# Reading the interface between a minibinder and a DUF1642 protein

A tryptophan sits in the binding site of this DUF1642 domain-containing protein, near a long helix and the open edge of a strand. An 88-residue minibinder is modeled against this surface.

Target sequence: MKEIEELKDRLRNEMVTRMDDSDIVDILTVLQRVEEEIDDWKQSHDKVARALEKSERDHKETMDLLHDTSKSQVQRIEVAELILNLFEVGKKYKIITFDTDYGYTEQKCFVKGKTEERLLLDIYEPFETKGCWIHWTELDAIKEIE

Starting binder: NNNKSKIIKIKFTEEDGKEYFDAFLMDEDEDNEENALIAIRLIMDPKSDLIRVEIDVEGEEFVFDLMPKAAFEMLGEVLAVMKKIMSQ

Structure prediction before any mutation:
Amino acid sequence: MKEIEELKDRLRNEMVTRMDDSDIVDILTVLQRVEEEIDDWKQSHDKVARALEKSERDHKETMDLLHDTSKSQVQRIEVAELILNLFEVGKKYKIITFDTDYGYTEQKCFVKGKTEERLLLDIYEPFETKGCWIHWTELDAIKEIE
Amino acid sequence: NNNKSKIIKIKFTEEDGKEYFDAFLMDEDEDNEENALIAIRLIMDPKSDLIRVEIDVEGEEFVFDLMPKAAFEMLGEVLAVMKKIMSQ
């Protein structure tokens, strides 16, 4: 009978083409895992990207600070040399020095030598001290007293 | 001996990332730096290519914006004048 053979052919075709419901569940489970891994990767990537941007900003700020500091140090040495040119080796001066612990101190001294930033002094008032080194930043006032 | 003794006062300060150097030629007994015979200030800003030099000589004010070499040469010249007057 033609109708019975047509039914058998449809049933044979369904057996071949029909995906098993357990295979569909397995595929959906794998797809869900893949989505979770992609989201985890995106979160990790975003964290690294933000950390890199911060590191780049911090590096630039550090390099700018180093440049500014180096320029200031060179200019301080120029000023120091000009200040120490006020002193002649072998002459007497009255100086006022400032120290954070002792405050202002008036001293009479004889200049023994100088470097770029320091004076070598013999102090004879108020107390005698030979071979005293003074940094230019300790100077507050200078008077020649020969 | 009728002349008052002169003294050179110096200051080096830092404010808002700028450095200020001041020198004052004044009478030894004077407490107010505004009464200095000669005052010079250098304003050194590491973010600027120029140094501002401010000079006051007996109340006459001079202001320059100079390249560092020129600014330090001017400071040296003014300090040399101060030293000469101090030694009189």
């Amino acid at each position: 009978m033609k109708e019975i053979e047509e039914l058998k052919d449809r049933l044979r075709n369904e057996m071949v083409t029909r995906m098993d419901d357990s295979d569909i569940v397995d595929i959906l489970t794998v797809l869900q895992r893949v989505e979770e891994e992609i989201d985890d990767w995106k979160q990790s990537h975003d964290k690294v990207a933000r950390a890199l941007e911060k590191s780049e900003r911090d590096h630039k700020e550090t390099m700018d600070l180093l440049h500014d500091t180096s320029k200031s140090q060179v200019q301080r040495i120029e000023v120091a040399e000009l200040i120490l040119n006020l002193f002649e080796v072998g002459k007497k001066y009255k100086i006022i020095t400032f120290d954070t612990d002792y405050g202002y101190t008036e001293q009479k001294c004889f200049v023994k030598g100088k470097t770029e930033e320091r004076l070598l002094l013999d102090i004879y008032e108020p107390f005698e001290t030979k071979g005293c080194w003074i940094h230019w930043t300790e100077l507050d006032a200078i008077k020649e007293i020969e | 001996n009728n002349n008052k003794s002169k003294i050179i006062k110096i200051k080096f300060t830092e404010e808002d990332g700028k450095e200020y150097f001041d020198a004052f030629l004044m009478d030894e007994d004077e407490d107010n730096e505004e009464n200095a015979l000669i005052a010079i200030r250098l304003i050194m800003d590491p973010k600027s290519d120029l140094i501002r030099v401010e000079i006051d000589v007996e109340g006459e004010e001079f202001v320059f914006d100079l390249m560092p070499k020129a600014a330090f040469e001017m400071l040296g010249e003014v300090l040399a004048v101060m030293k000469k007057i101090m030694s009189q």

All structures here are computed, and the binding effects drawn from them are estimates that no experiment has checked. Each trial makes substitutions in the parent sequence, meaning the best binder so far, and is compared with it.

## Trial 1

Problem: Phe21, on the binder's second strand, rests against target Val79 and Ile83. What does Phe21Leu do?

Solution: The variant is predicted to bind more tightly and becomes the parent sequence. Leu21 keeps those partners and reaches target Trp136. Binder Leu79 gains target Ile83 and Leu86, while binder Ile10 loses packing against target Leu139 and Asp140. The smaller hydrophobic side chain may let the surfaces settle together.

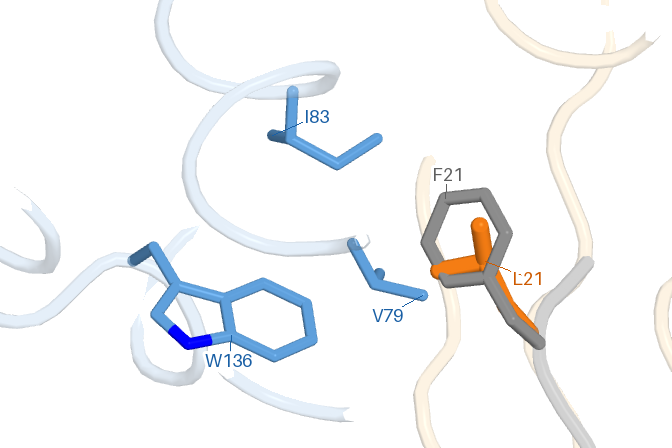
Phe21Leu, with the old side chain gray, the new one orange, and target Val79, Ile83 and Trp136 blue. The close-ups each come from a single predicted structure, whose polar contacts are dashed; the description keeps to bonds found in a majority of the models.

## Trial 2

Problem: Phe72, on the binder's helix, lies across target Gln75, Glu78, Val79 and Leu82. How does Phe72Leu fare?

Solution: It is a poorer predicted binder and is dropped. Leu72 retains only target Glu78 and Leu82, although binder Glu19 gains a hydrogen bond to target Ser72. Leucine seems too small to cover the helical surface that the ring spans.

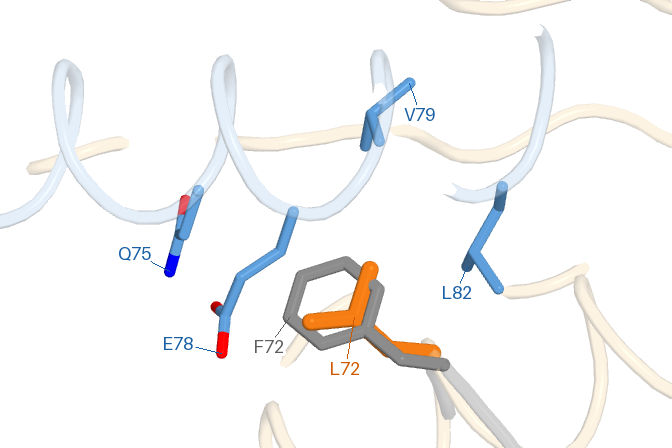
Phe72Leu beside target Gln75, Glu78, Val79 and Leu82.

## Trial 3

Problem: Binder Ile7, on the first strand, touches target Ala141. In the binder's loops, Glu28 forms salt bridges with target Lys94 and Lys143, and Asp45 grazes target Lys71. What follows from combining Ile7Leu, Glu28Asp and Asp45Glu?

Solution: Predicted binding is about the same, so the parent sequence stays. Leu7 only brushes the target strand, Asp28 keeps target Lys143 but loses Lys94, and Glu45 remains marginal. Binder Lys9 picks up target Asp140, perhaps offsetting the losses.

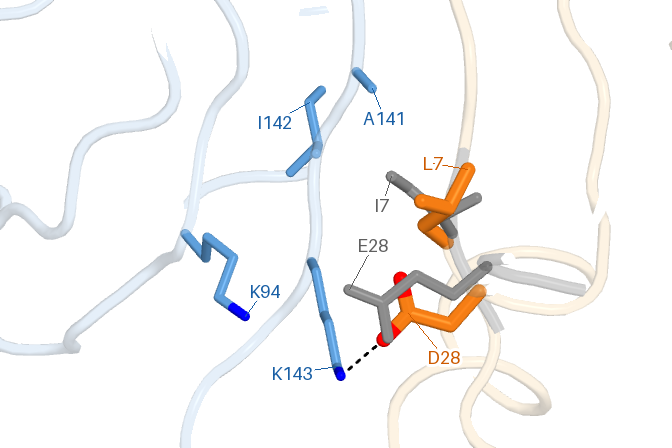
Glu28Asp and Ile7Leu with target Lys94, Ala141, Ile142 and Lys143.

## Trial 4

Problem: Binder loop residue Asn2 has no lasting contact with the target. What is the effect of Asn2Ser?

Solution: The calculation shows no real preference, and the parent sequence is retained. Ser2 finds no steady partner either, as suits a polar swap outside the interface.

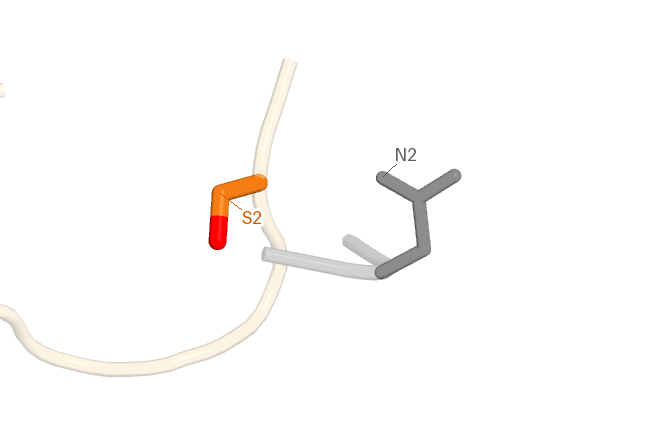
Asn2Ser, with the old binder overlaid on the new pose and no target residue near enough to draw.

## Trial 5

Problem: Leu75, on the binder's helix, sits against target Leu82. How does Leu75Arg compare?

Solution: It is predicted to bind far more weakly and is discarded. No reliable arrangement of the complex emerges, so new contacts cannot be read. A likely cause is the cost of burying a charge against a hydrophobic surface.

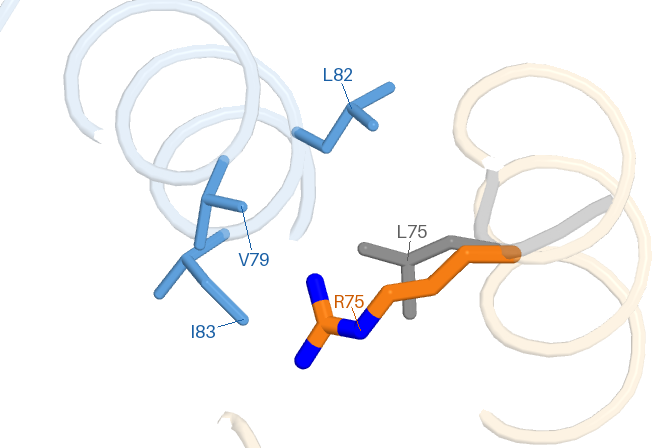
Leu75Arg, overlaid on the earlier design's pose, with target Val79, Leu82 and Ile83.

## Trial 6

Problem: Leu75Lys puts a slimmer cation in place of the same leucine next to target Leu82. What happens?

Solution: The calculation strongly disfavors it, and Leu75 stays. The binder's placement is again uncertain. The shared result suggests that the trouble lies in trading a hydrophobic side chain for a charged one, whatever its shape.

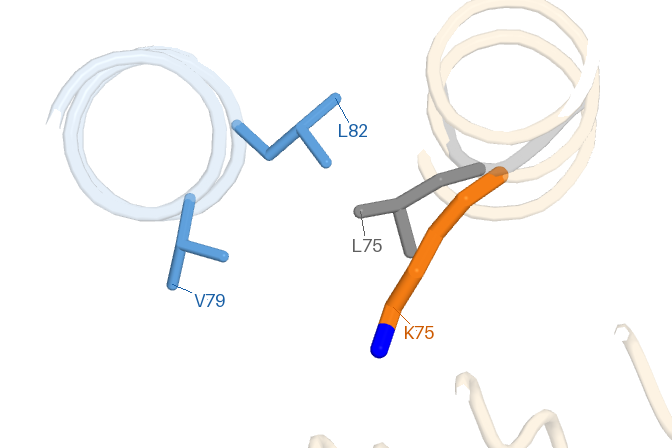
Leu75Lys with target Val79 and Leu82.

## Trial 7

Problem: Glu19, on the binder's second strand, lies against target Arg76 and forms a salt bridge with it. What does Glu19Pro do?

Solution: The variant is predicted to bind worse and is set aside. Pro19 loses target Arg76 and only skims Ser72. Beyond the missing charge pair, proline restricts the backbone and lacks an amide hydrogen, which may disturb the strand.

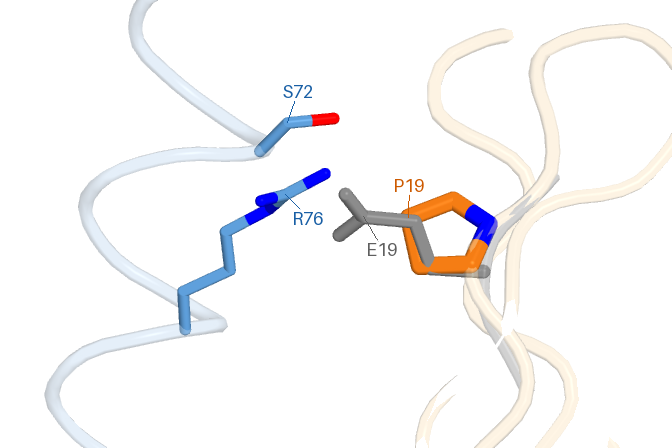
Glu19Pro near target Ser72 and Arg76.

## Trial 8

Problem: Glu19Phe replaces the same partner of target Arg76 with an aromatic ring. How does it fare?

Solution: Predicted binding hardly changes, and Glu19 is kept. Phe19 leans on target Ser72 instead of Arg76, and binder Leu21 loses target Trp136. The salt bridge therefore looks replaceable. Proline's penalty probably reflects its backbone or its failure to supply other packing.

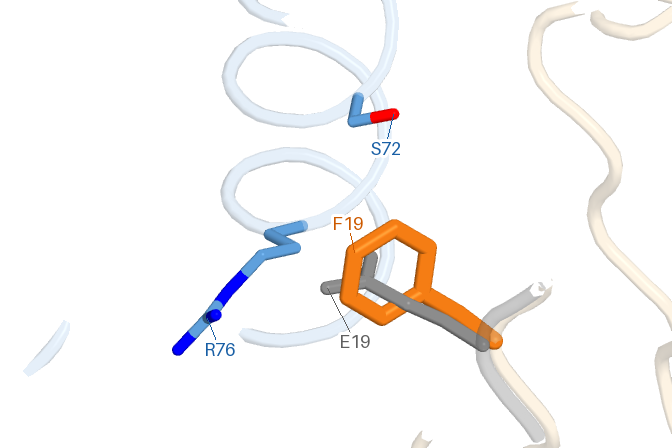
Glu19Phe near target Ser72 and Arg76.

## Trial 9

Problem: On the binder's first strand, Ile7 touches target Ala141, and Phe12 meets target Arg76 and Trp136. Val63, on its fifth strand, has no steady target partner. What comes of Ile7Met, Phe12Leu and Val63Glu together?

Solution: The combination is disfavored by the calculation and dropped. Met7 shifts to target Lys143, Leu12 keeps target Trp136 but loses Arg76, and binder Leu79 loses target Ile83. Removing a ring from beside arginine could matter, as could a new charge in the binder's sheet, but neither is tested alone.

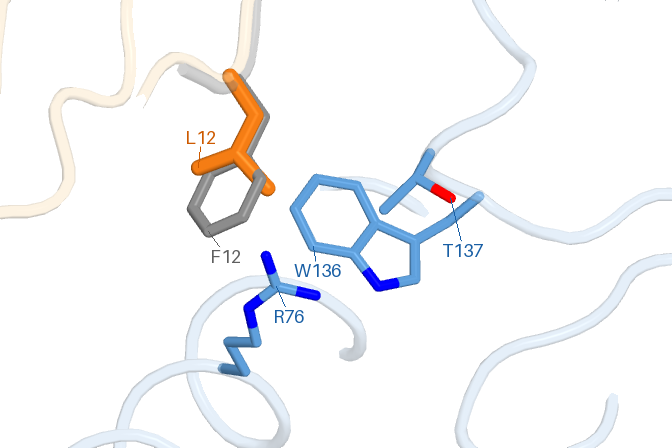
Phe12Leu with target Arg76, Trp136 and Thr137.

## Trial 10

Problem: Binder Ile8, on the first strand, contacts target Leu86 and shares a backbone hydrogen bond with target Ile142. What is the result of Ile8Ser?

Solution: This variant is predicted to bind more weakly, so Ile8 remains. Ser8 preserves the backbone bond but loses target Leu86. Binder Lys83 gains packing against target Asn85, and binder Met86 moves from target Lys143 to Ile142. The strand pairing apparently benefits from hydrophobic packing beside it.

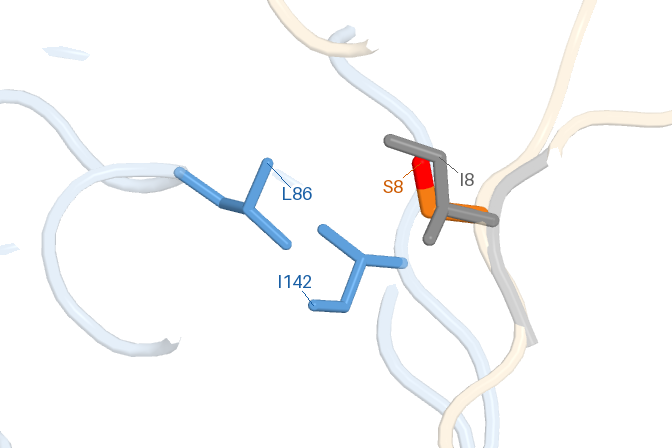
Ile8Ser with target Leu86 and Ile142.

## Trial 11

Problem: Lys83, on the binder's helix, hydrogen-bonds to the backbone of target Asn85, touches target Leu86 and Glu88, and forms a salt bridge with the latter. What does Lys83Leu do?

Solution: It is a comparable predicted binder, and the parent sequence stands. Leu83 keeps only target Leu86. Binder Glu28, Leu79 and Ser87 lose their links to target Lys94, Ile83 and Glu144, respectively, while binder Met86 gains target Ile142, Glu144 and Ile145. That added packing may balance the losses.

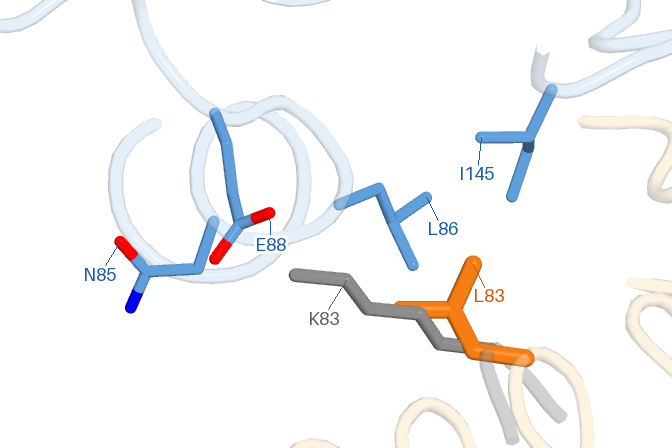
Lys83Leu with target Asn85, Leu86, Glu88 and Ile145.

## Trial 12

Problem: Binder Ile10, on the first strand, touches target Ile83 and Ile142 and pairs with the backbone of target Asp140. On the binder's helix, Leu75 meets target Leu82, and Ser87 hydrogen-bonds to target Glu144. How do Ile10Met, Leu75Gln and Ser87Phe fare together?

Solution: The result is a far poorer predicted binder and is discarded. Its pose is too uncertain to interpret. A polar residue at binder position 75 is a plausible cause, given trials 5 and 6, but the other substitutions may contribute.

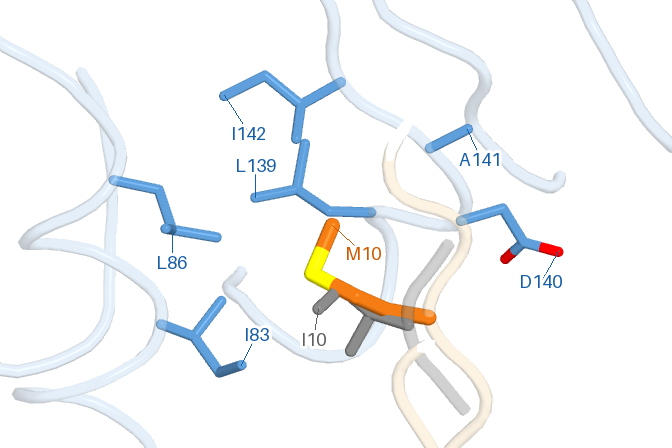
Ile10Met with target Ile83, Leu86 and Leu139 through Ile142.

## Trial 13

Problem: Binder Phe12 rests on target Arg76 and Trp136, binder Glu28 pairs with target Lys94 and Lys143, and binder loop residue Ser48 makes a backbone hydrogen bond to target Lys71. What follows from Phe12Asn, Glu28Asp and Ser48Asp?

Solution: The variant is predicted to bind much worse and is not kept. Asn12 loses target Arg76, and Asp28 loses target Lys94. Asp48 retains its backbone bond, while binder Asp49 gains a salt bridge to target Lys71. Since Glu28Asp is tolerated within trial 3, suspicion falls on losing the ring, although Ser48Asp cannot be excluded.

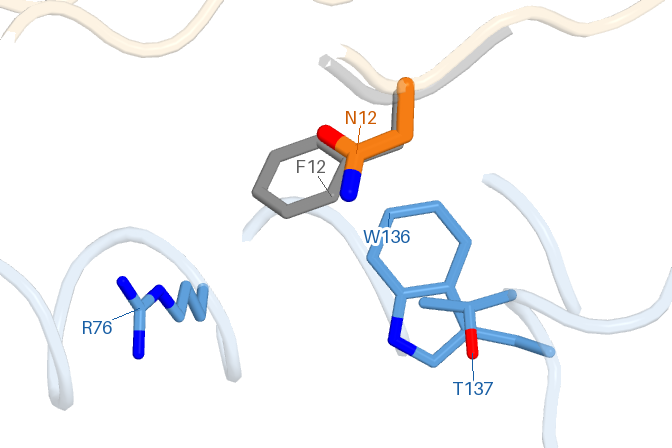
Phe12Asn with target Arg76, Trp136 and Thr137.

## Trial 14

Problem: Binder Asn3, in a loop, and Val53, on the fourth strand, lack steady target contacts. Pro68, on the binder's helix, just brushes target Gln75. What do Asn3Ser, Val53Ile and Pro68Glu do together?

Solution: The calculation favors this variant, and all three substitutions enter the parent sequence. Glu68 hydrogen-bonds to target Gln75, while Ser3 and Ile53 remain outside the interface. Binder Lys83 and Met86 add packing against target Asn85 and Ile142, respectively. The new hydrogen bond may explain the gain, but so might changes within the binder's fold.

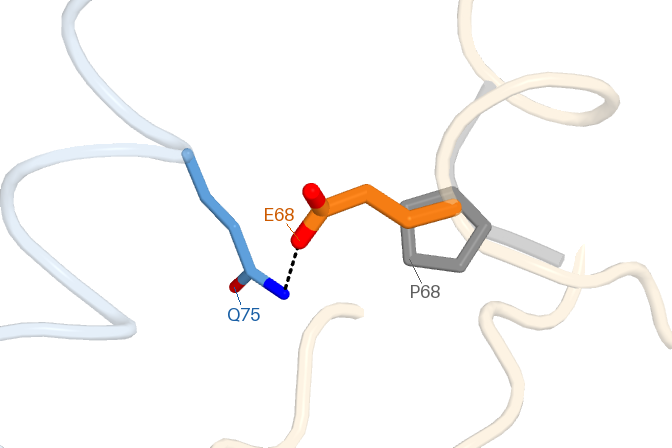
Pro68Glu beside target Gln75.

## Trial 15

Problem: Binder loop residues Asn2 and Glu30 have no lasting target partners, while binder Phe72 still spans target Gln75, Glu78, Val79 and Leu82. How does the new parent sequence respond to Asn2Ser, Glu30Asp and Phe72Leu?

Solution: Predicted binding is weaker, so none is adopted. Ser2 and Asp30 stay clear of the target, and Leu72 again loses target Gln75 and Val79. Binder Glu68 also lies close to the like-charged target Glu78. Trial 2 points to the missing ring as the main cause, possibly compounded by repulsion.

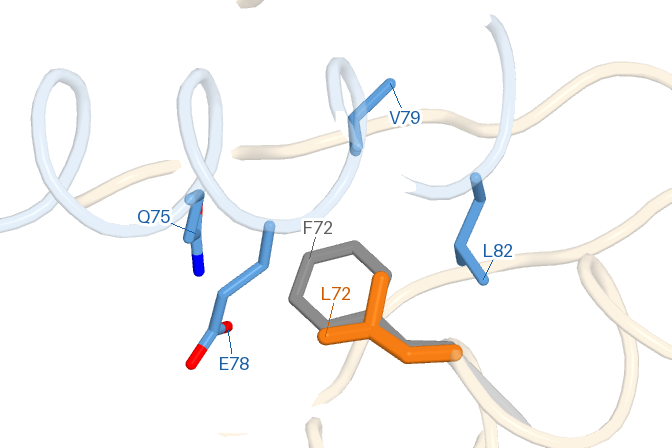
Phe72Leu with target Gln75, Glu78, Val79 and Leu82.

## Trial 16

Problem: Met44, on the binder's third strand, touches target Gln75 and Val79. On its helix, Phe72 covers these plus target Glu78 and Leu82, and Leu79 meets target Leu82, Ile83 and Leu86. What results from Met44Ile, Phe72Tyr and Leu79Asn?

Solution: The variant is predicted to bind far worse and is dropped. Ile44 keeps only target Gln75, Tyr72 keeps target Glu78 and Leu82, and Asn79 trades its packing for a hydrogen bond to the backbone of target Leu82. The binder shifts: its Pro46 leaves target Asp68 and Lys71, while its Leu37 and Leu50 reach target Ile4 and Asp21. Added polarity on a hydrophobic face is a reasonable explanation, though no single substitution can be blamed.

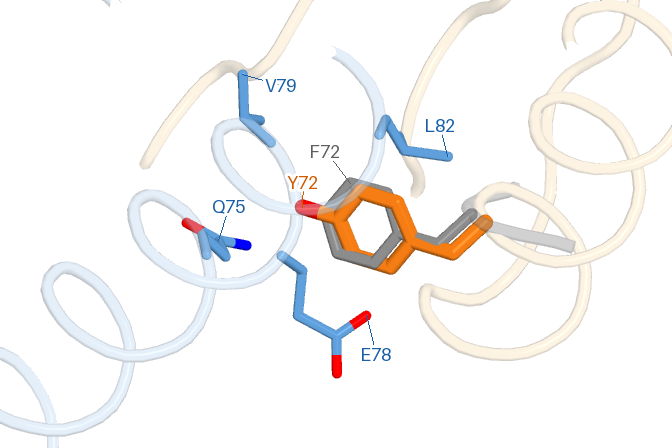
Phe72Tyr, with the old binder overlaid on the new pose, beside target Gln75, Glu78, Val79 and Leu82.

## The resulting design

The best design comes from trial 14 and carries Asn3Ser, Phe21Leu, Val53Ile and Pro68Glu. It is a far better predicted binder than the start, and its interface is modeled with confidence.

Final binder: NNSKSKIIKIKFTEEDGKEYLDAFLMDEDEDNEENALIAIRLIMDPKSDLIRIEIDVEGEEFVFDLMEKAAFEMLGEVLAVMKKIMSQ

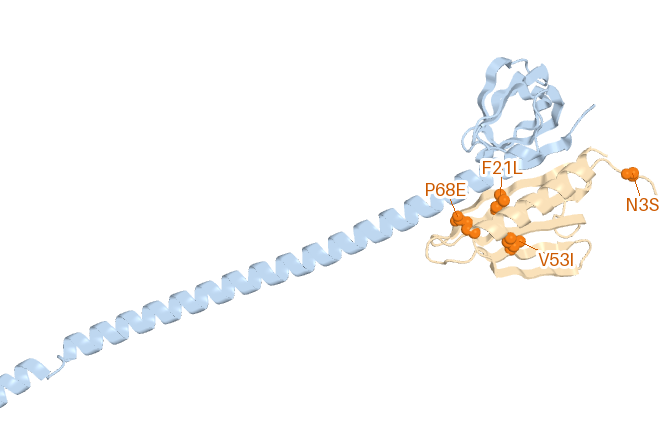
The final complex, with the target pale blue, the binder pale orange, and side chains that differ from the start as orange spheres.

## What this target wants from a binder

The predictions favor a hydrophobic face against target Val79, Leu82, Ile83 and Leu86. The binder supplies it with leucines at 21, 75 and 79, isoleucines at 8 and 10, Met44 and the broad ring of Phe72. Binder Ile8 and Ile10 also pair with the target's backbone at Ile142 and Asp140. An aromatic residue at binder position 12 appears to suit target Arg76 and Trp136, and glutamate at 68 may help through target Gln75, though both inferences rest on combined substitutions.

The salt bridges of binder Glu19 and Lys83 look exchangeable when other packing replaces them. The predictions argue against positive charge at binder position 75, proline at 19, serine at 8 and shrinking Phe72 to leucine, and more tentatively against neutral polar side chains at 12, 75 and 79.